Interviewer: What chemical problem does this site pose?

Designer: The target, 7,8-dihydroneopterin aldolase from Alphaproteobacteria, exposes greasy side chains on a strand, with acidic and basic residues close by. A binder has to cover the first while accommodating the second. Every structure and binding change here is a computer prediction, with no laboratory measurement behind it.

Interviewer: The target sequence is: MYRIFVRDLVLFVEVGVYESEKNRQQRIRLNIELDCEDTIAAAQDRIRGVVCYFSVVERIRAMLAEGHINLIETVADRAALLCLEDTRVHEARVTVEKLDVLDDAASVGVTVSRRR

The starting binder, a nanobody numbered sequentially along its chain, is: EVQLQESGGGLVQAGGSLRLSCAASGSTFNIRITGWYRQAPGKQREVVAVIYRLGYLQYVDSVKGRFTISRDNAKNTVYLQMNSLKPEDTAVYYCNVLFYSGGLEDEWGKGTLVTVSS

Backbone model:
């Protein structure tokens, strides 16, 4: 097994259940860890032989751009399931944080883990 | 380690234009995202426009086509050109940078007031 990670990915998205969160974007921070089947030797130094972190990020951006999502739990769950669509991914851990919700907390967030 | 100075706010009539500037100084090499935010009275601060280090841009829907974010790397300055201003654009506008210094950190400017009269 090898692990791919995306650390401190900041995205600007429509998320949240409260009226003050509707029709505006807020920044969220994602931390993603993927435990992948070890195909490194078989990949022979070619990107197609390994899980591509660029593709993971772009697919998550596309999912979040589709419209407003009420819960960061839903964001984390959908992102984790999206990563598992690559059959080489055995487990996906996604942490999603809102950075601007509470004045006296650095963030509020959720971690979702999904495995095959 | 990063200091921000906003300028360019003021009073303008509806339909008018303003250009905001956010000048960064200090350890600016590690800046990843620079953005403009605004806060109207009684509302939460909201993102308006951002520019990522590699040039990706994002705007809130309400300002698309009217506002343009741009960057002058030689001056370490990010601009917000605001055209076709509406009374609902009235707010204090803040600059924010996200940067790496042992971890992901941010810094906020003091804000500049934009008032759009009808």
């Amino acid at each position: 097994m090898y692990r791919i990670f995306v650390r401190d990915l900041v995205l600007f998205v429509e998320v949240g259940v409260y009226e003050s969160e509707k029709n505006r974007q807020q920044r969220i921070r994602l931390n993603i860890e993927l435990d992948c089947e070890d195909t490194i030797a078989a990949a022979q130094d070619r990107i197609r032989g390994v899980v591509c972190y660029f593709s993971v990020v772009e697919r998550i951006r596309a999912m979040l751009a589709e419209g407003h999502i009420n819960l960061i739990e839903t964001v984390a769950d959908r992102a984790a399931l999206l990563c598992l669509e690559d059959t080489r991914v055995h487990e996906a851990r996604v942490t999603v944080e809102k950075l601007d919700v509470l004045d006296d907390a650095a963030s509020v967030g959720v971690t979702v883990s999904r495995r095959r | 380690e990063v200091q921000l100075q906003e300028s360019g706010g003021g009073l303008v009539q509806a339909g008018g234009s303003l250009r905001l500037s956010c000048a960064a100084s200090g350890s600016t090499f590690n800046i990843r995202i620079t953005g403009w935010y605004r806060q109207a009275p009684g509302k939460q601060r909201e993102v308006v426009a951002v520019i990522y280090r590699l040039g990706y841009l994002q705007y809130v829907d309400s300002v698309k086509g009217r506002f343009t974010i741009s960057r002058d790397n030689a001056k370490n300055t990010v601009y917000l050109q605001m055209n076709s201003l509406k009374p609902e654009d009235t707010a204090v506008y803040y600059c924010n940078v996200l940067f790496y210094s042992g971890g992901l950190e941010d810094e906020w400017g003091k804000g500049t007031l934009v008032t759009v009269s009808s």

Each design makes swaps in the parent sequence, the best binder so far. Binder Tyr56, in CDR2, only grazes target Arg61. Does swapping tyrosine 56 to arginine do anything to binding at all?

Designer: Yes, it is predicted to strengthen it, and this becomes the parent sequence. Arg56 forms a salt bridge with Glu58 on a target helix and lies against Arg61. The new contacts probably outweigh having two positive charges close together.

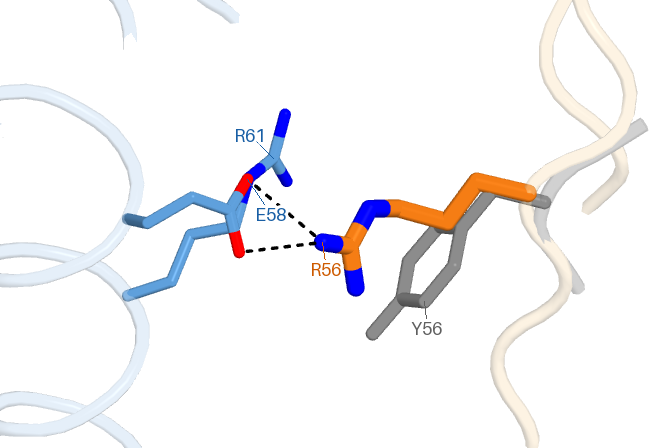
Tyrosine 56 to arginine beside target Glu58 and Arg61, with the old side chain gray, the new one orange and target residues blue. The close-ups each come from a single predicted structure, whose polar contacts are dashed; the text goes by what most predictions agree on, which may be fewer bonds.

Interviewer: In CDR3, Tyr100 hydrogen-bonds to and rests on target Asp8, while Asp106 forms a salt bridge with target Arg27. Is binding impaired by tyrosine 100 to aspartate with aspartate 106 to leucine?

Designer: Yes, severely in the prediction, which finds no reliable pose. Aspartate could repel target Asp8, and leucine cannot pair with a charge, so either may be responsible.

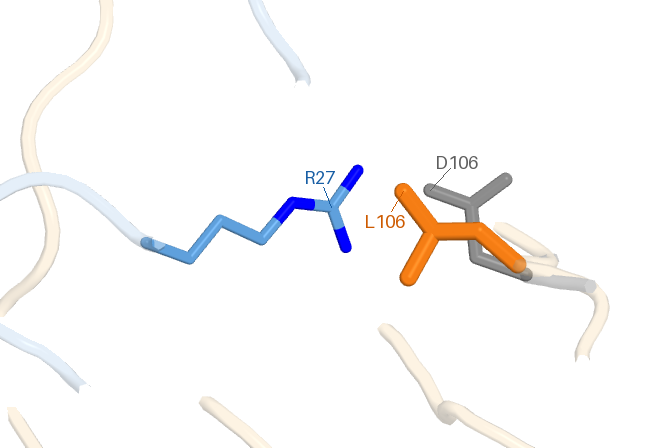
Aspartate 106 to leucine near target Arg27, overlaid on the parent's pose.

Interviewer: Ile33 in CDR1 sits against target Val10 and Phe12, and Leu104 in CDR3 brushes target Asp8, Val10 and Arg29. Your verdict on isoleucine 33 to alanine with leucine 104 to glutamate?

Designer: Strongly detrimental, as modelled, with no convincing placement. Alanine may leave the greasy patch uncovered, while glutamate would bring negative charge toward target Asp8.

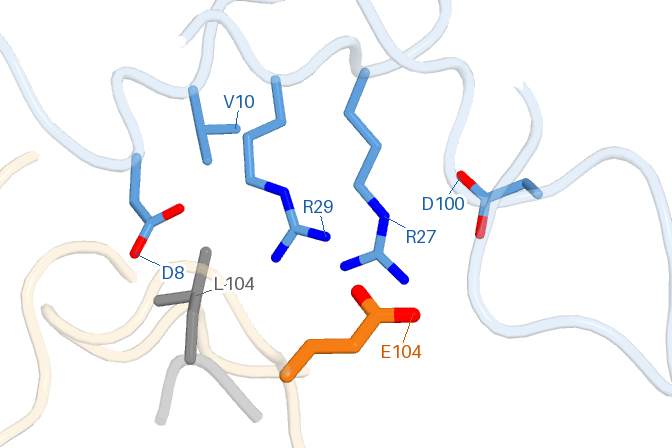
Leucine 104 to glutamate, overlaid on the parent's pose, with target Asp8, Val10, Arg27, Arg29 and Asp100.

Interviewer: Binder Ser101 has no lasting contact with the target. With serine 101 to arginine, does the design bind less well than the parent sequence?

Designer: No, predicted binding is about the same, so the parent stays. Arginine finds no partner either. Neighboring Tyr100 loses its hydrogen bond to target Asp8, apparently at little cost.

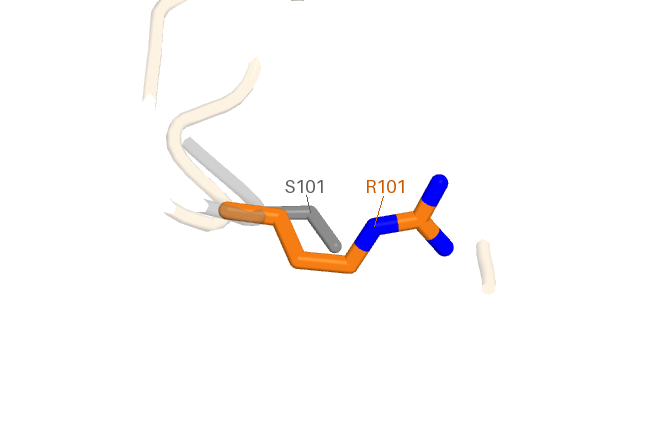
Serine 101 to arginine, with no target residue near enough to draw.

Interviewer: Tyr52 in CDR2 hydrogen-bonds to the backbone of target Val10 and leans on Phe12, and Arg56 has its helix contacts. How does tyrosine 52 to aspartate with arginine 56 to tryptophan alter recognition?

Designer: Computed recognition worsens greatly, leaving no trustworthy pose. Aspartate lacks tyrosine's ring and reach, and tryptophan cannot make the salt bridge. Their shares of the damage are unclear.

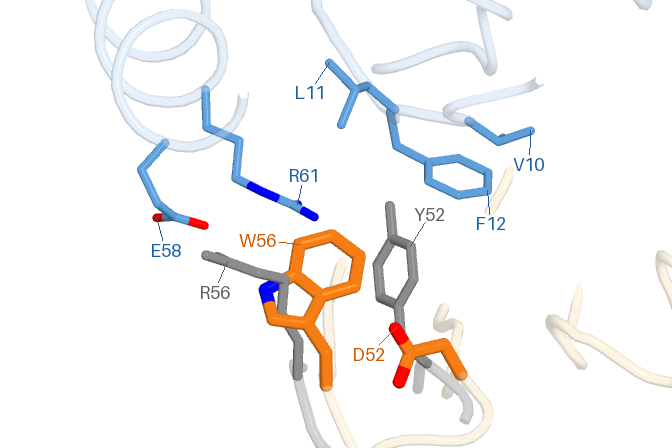
Tyrosine 52 to aspartate and arginine 56 to tryptophan, with target Val10, Leu11, Phe12, Glu58 and Arg61.

Interviewer: Binder Asn96 hydrogen-bonds to target Arg27, which also pairs with Asp106. Which way does binding move with asparagine 96 to glycine and aspartate 106 to valine?

Designer: Sharply downward in the prediction, and the binder has no settled position. Removing both polar partners of that arginine is a plausible cause.

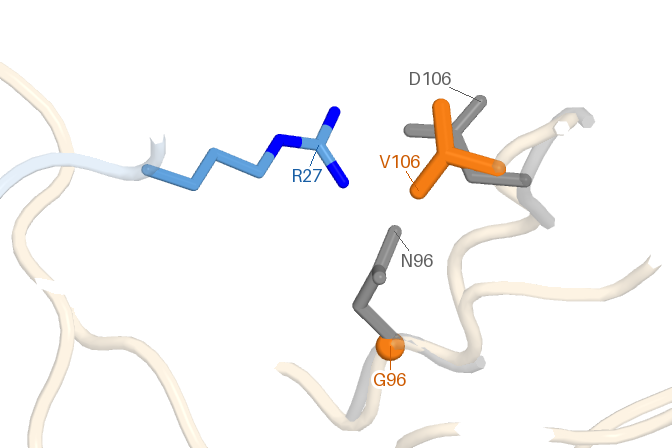
Aspartate 106 to valine and asparagine 96 to glycine, overlaid on the parent's pose, with target Arg27.

Interviewer: Leu104 still only skims target Asp8, Val10 and Arg29. Does leucine 104 to isoleucine affect binding at all?

Designer: Yes, it is expected to weaken it. Ile104 settles against target Asp8, while Tyr100 loses its hydrogen bond there. That bond also vanished in the neutral design, so it is an incomplete explanation. Branching nearer the backbone may suit this loop poorly.

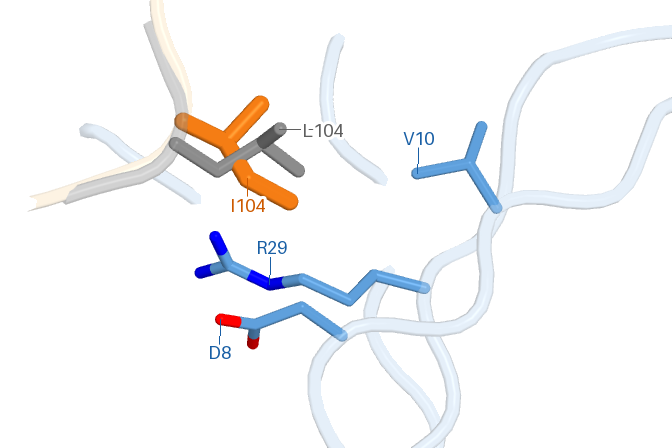
Leucine 104 to isoleucine, with target Asp8, Val10 and Arg29.

Interviewer: Phe29 in CDR1 makes no consistent contact, and Leu98 in CDR3 touches target Val10. Is binding impaired by phenylalanine 29 to serine with leucine 98 to methionine?

Designer: Not at all; the prediction has it enhanced, and both swaps enter the parent sequence. Met98 reaches target Arg27 as well as Val10, while Ser29 stays out of contact. Methionine's flexible chain may fit better between the two, though neither swap is tested alone.

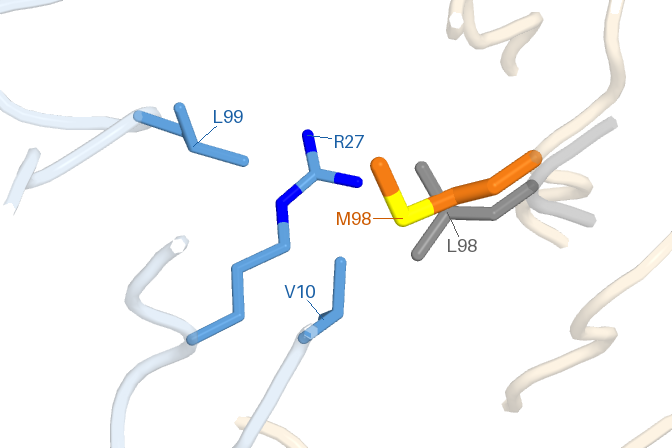
Leucine 98 to methionine, with target Val10, Arg27 and Leu99.

Interviewer: In this parent, Arg56 lies against target Arg61, like charges together, without the salt bridge. What is the verdict on arginine 56 to alanine?

Designer: Detrimental, by prediction. Ala56 makes no regular contact, and framework Glu46 comes away from target Arg24. Reaching the helix seems worth more than relieving the repulsion.

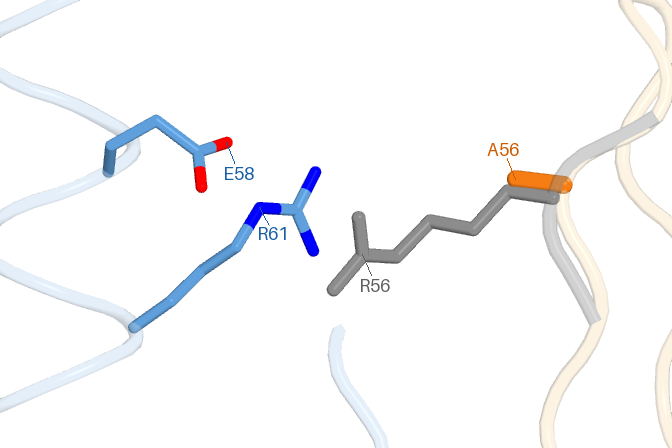
Arginine 56 to alanine, with target Glu58 and Arg61.

Interviewer: Leu104 now rests on target Asp8, and Asp106 pairs with target Arg27. Does a design with leucine 104 to tryptophan and aspartate 106 to glutamate bind less well?

Designer: Yes, far less well, as computed. Trp104 hydrogen-bonds to the backbone of target Asp8 and touches Val10, and Glu106 keeps the salt bridge. But binder Asn96 loses target Arg27, and binder Glu46 loses target Arg24. The larger side chains may displace their neighbors.

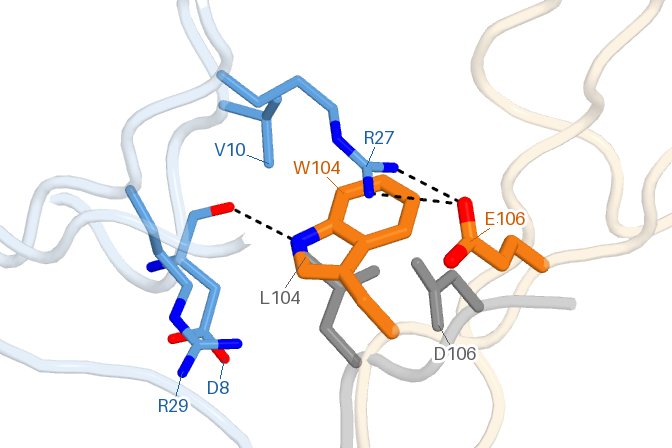
Leucine 104 to tryptophan and aspartate 106 to glutamate, with target Asp8, Val10, Arg27 and Arg29.

Interviewer: Asn96 and Tyr100 hydrogen-bond to target Arg27 and Asp8, respectively. What happens to recognition with asparagine 96 to serine and tyrosine 100 to histidine?

Designer: Modelled recognition becomes much worse. Neither new residue holds a contact, probably because both are shorter. Binder Leu104 and Glu46 also let go, and a new hydrogen bond from binder Arg32 to the backbone of target Asp8 does not compensate.

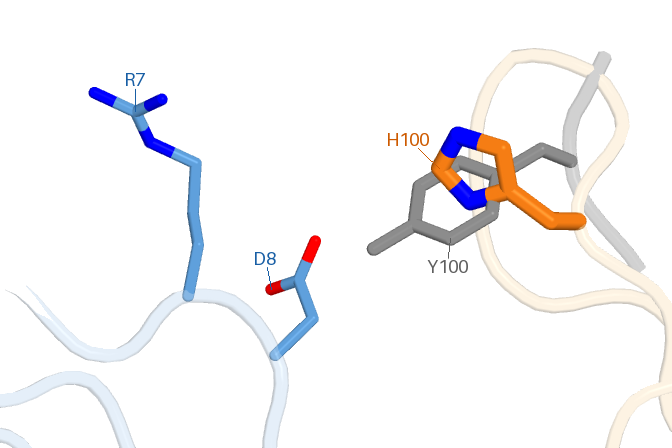
Tyrosine 100 to histidine, with target Arg7 and Asp8.

Interviewer: Tyr52 still holds the target's Val10 backbone and Phe12, and Asp106 its Arg27. In which direction does binding go with tyrosine 52 to arginine and aspartate 106 to asparagine?

Designer: Predicted binding falls steeply, and no dependable pose emerges. Arginine would put charge against a greasy patch, while asparagine gives up the charge needed for the salt bridge. Either could matter.

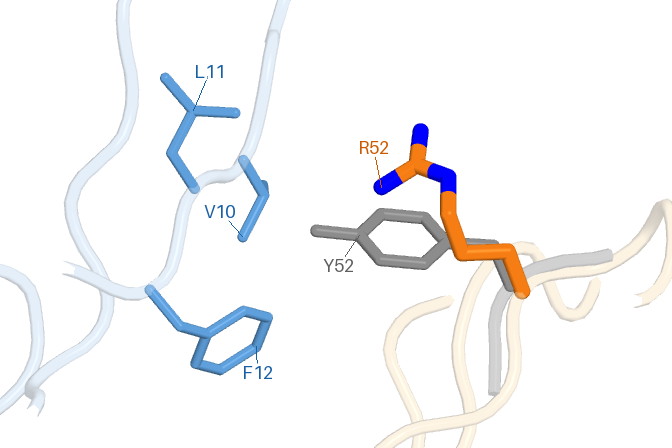
Tyrosine 52 to arginine, overlaid on the parent's pose, with target Val10, Leu11 and Phe12.

Interviewer: Ile33 covers target Val10 and Phe12, and Gln58 in CDR2 hydrogen-bonds to the target's Phe12 backbone and Gln25. Do isoleucine 33 to leucine and glutamine 58 to isoleucine change binding at all?

Designer: Yes, together they are predicted to strengthen it, and both join the parent sequence. Leu33 keeps only target Phe12, and Ile58 just brushes Phe12 and Gln25. Those reduced contacts don't explain the gain, although a greasier setting may suit the ring.

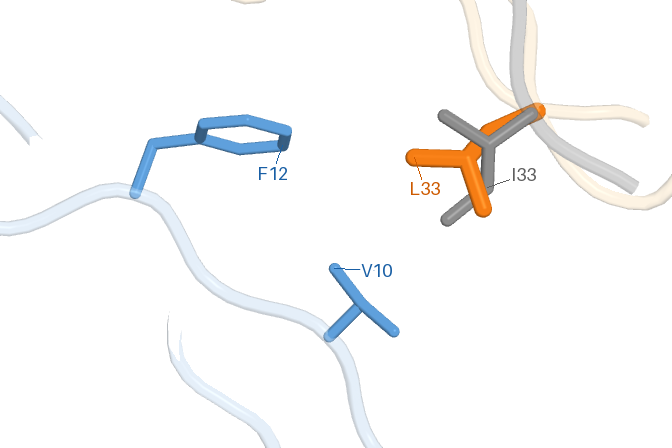
Isoleucine 33 to leucine, with target Val10 and Phe12.

Interviewer: Arg56 again bridges to target Glu58 and touches Arg61, while Asp106 pairs with target Arg27. Is binding impaired by arginine 56 to tryptophan with aspartate 106 to glutamate?

Designer: Yes, the model has it impaired. Trp56 merely grazes target Arg61. Glu106 keeps its salt bridge, but Asn96 loses its hydrogen bond, as in the earlier Glu106 design. Both the lost helix contacts and glutamate's extra length may contribute.

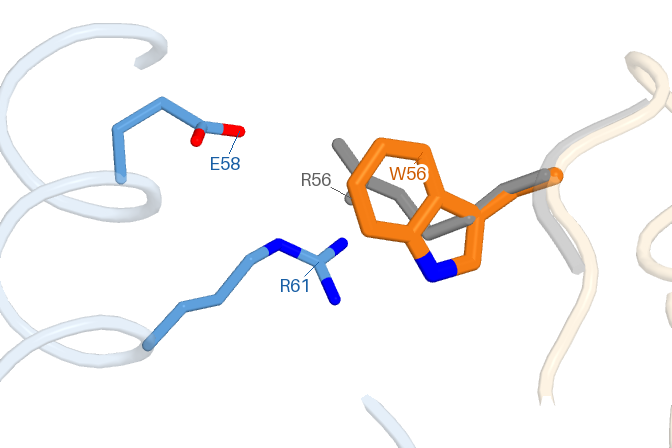
Arginine 56 to tryptophan, with target Glu58 and Arg61.

Interviewer: Val50 in CDR2 touches target Phe12, and Leu104 touches target Asp8. The verdict on valine 50 to methionine with leucine 104 to phenylalanine?

Designer: Heavily detrimental in the prediction. Both new residues keep those contacts, but Asn96 loses target Arg27, Tyr100 leaves target Asp8, and binder Asp106 ends up near the like-charged target Asp100. Added bulk may shift CDR3 out of place.

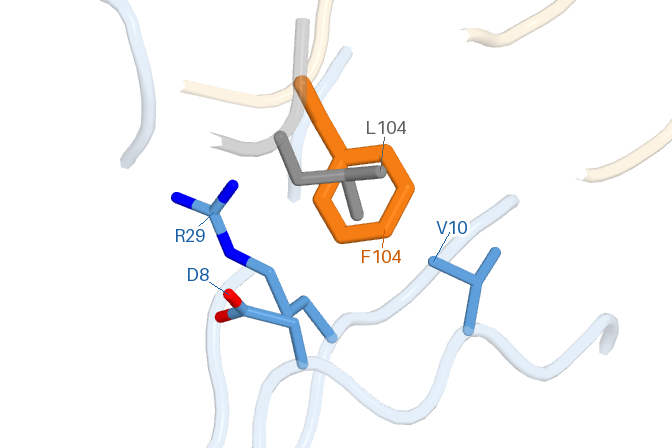
Leucine 104 to phenylalanine, with target Asp8, Val10 and Arg29.

Interviewer: Met98 lies against target Val10 and Arg27. Does the design with methionine 98 to tyrosine bind less well than the parent sequence?

Designer: Yes, much less well, as modelled. Tyr98 touches and hydrogen-bonds to target Arg27 but abandons Val10. Leucine and methionine both reach that valine, suggesting that covering it matters more than an extra hydrogen bond.

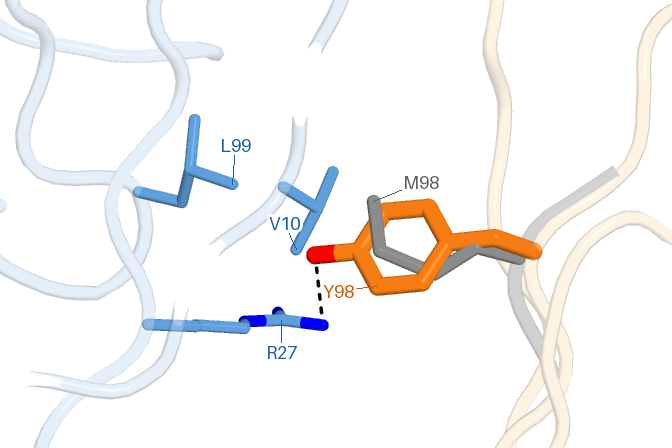
Methionine 98 to tyrosine, with target Val10, Arg27 and Leu99.

Interviewer: Val50 meets target Phe12, and Tyr100 rests on and hydrogen-bonds to target Asp8. How does valine 50 to serine with tyrosine 100 to methionine alter recognition?

Designer: Predicted recognition deteriorates badly, with no credible pose. Serine offers the target's ring little greasy surface, and methionine lacks tyrosine's hydroxyl, so both are suspects.

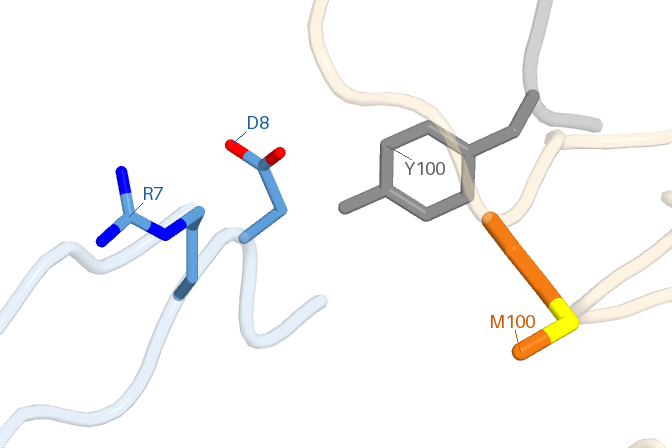
Tyrosine 100 to methionine, overlaid on the parent's pose, with target Arg7 and Asp8.

Interviewer: Which design is best overall?

Designer: The one carrying Ser29, Leu33, Arg56, Ile58 and Met98. It is predicted to bind far better than the starting nanobody, with moderate confidence in the interface. Its sequence is: EVQLQESGGGLVQAGGSLRLSCAASGSTSNIRLTGWYRQAPGKQREVVAVIYRLGRLIYVDSVKGRFTISRDNAKNTVYLQMNSLKPEDTAVYYCNVMFYSGGLEDEWGKGTLVTVSS

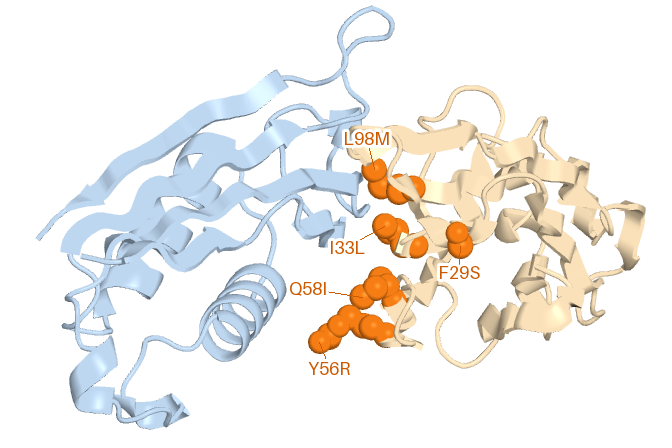
The final complex, with the target pale blue, the binder pale orange and the changed side chains as orange spheres.

Interviewer: So what does this target want from a binder?

Designer: The predictions favor greasy cover for target Phe12, from binder Leu33, Tyr37, Val47 and Val50, with Tyr52 bonding to the target's Val10 backbone. They favor a flexible, nonpolar side chain at binder position 98, spanning target Val10 and Arg27, and arginine at 56 to reach the helix at target Glu58 and Arg61. Around the patch, they favor Asn96 and Asp106 for target Arg27, and Tyr100 and Leu104 for target Asp8.

They argue against tyrosine at 98, alanine at 56 and isoleucine at 104. Less certainly, because those swaps come in pairs, they discourage small or charged replacements over the greasy patch, rings at 104, and changes at 96, 100 or 106, even ones that keep the charge.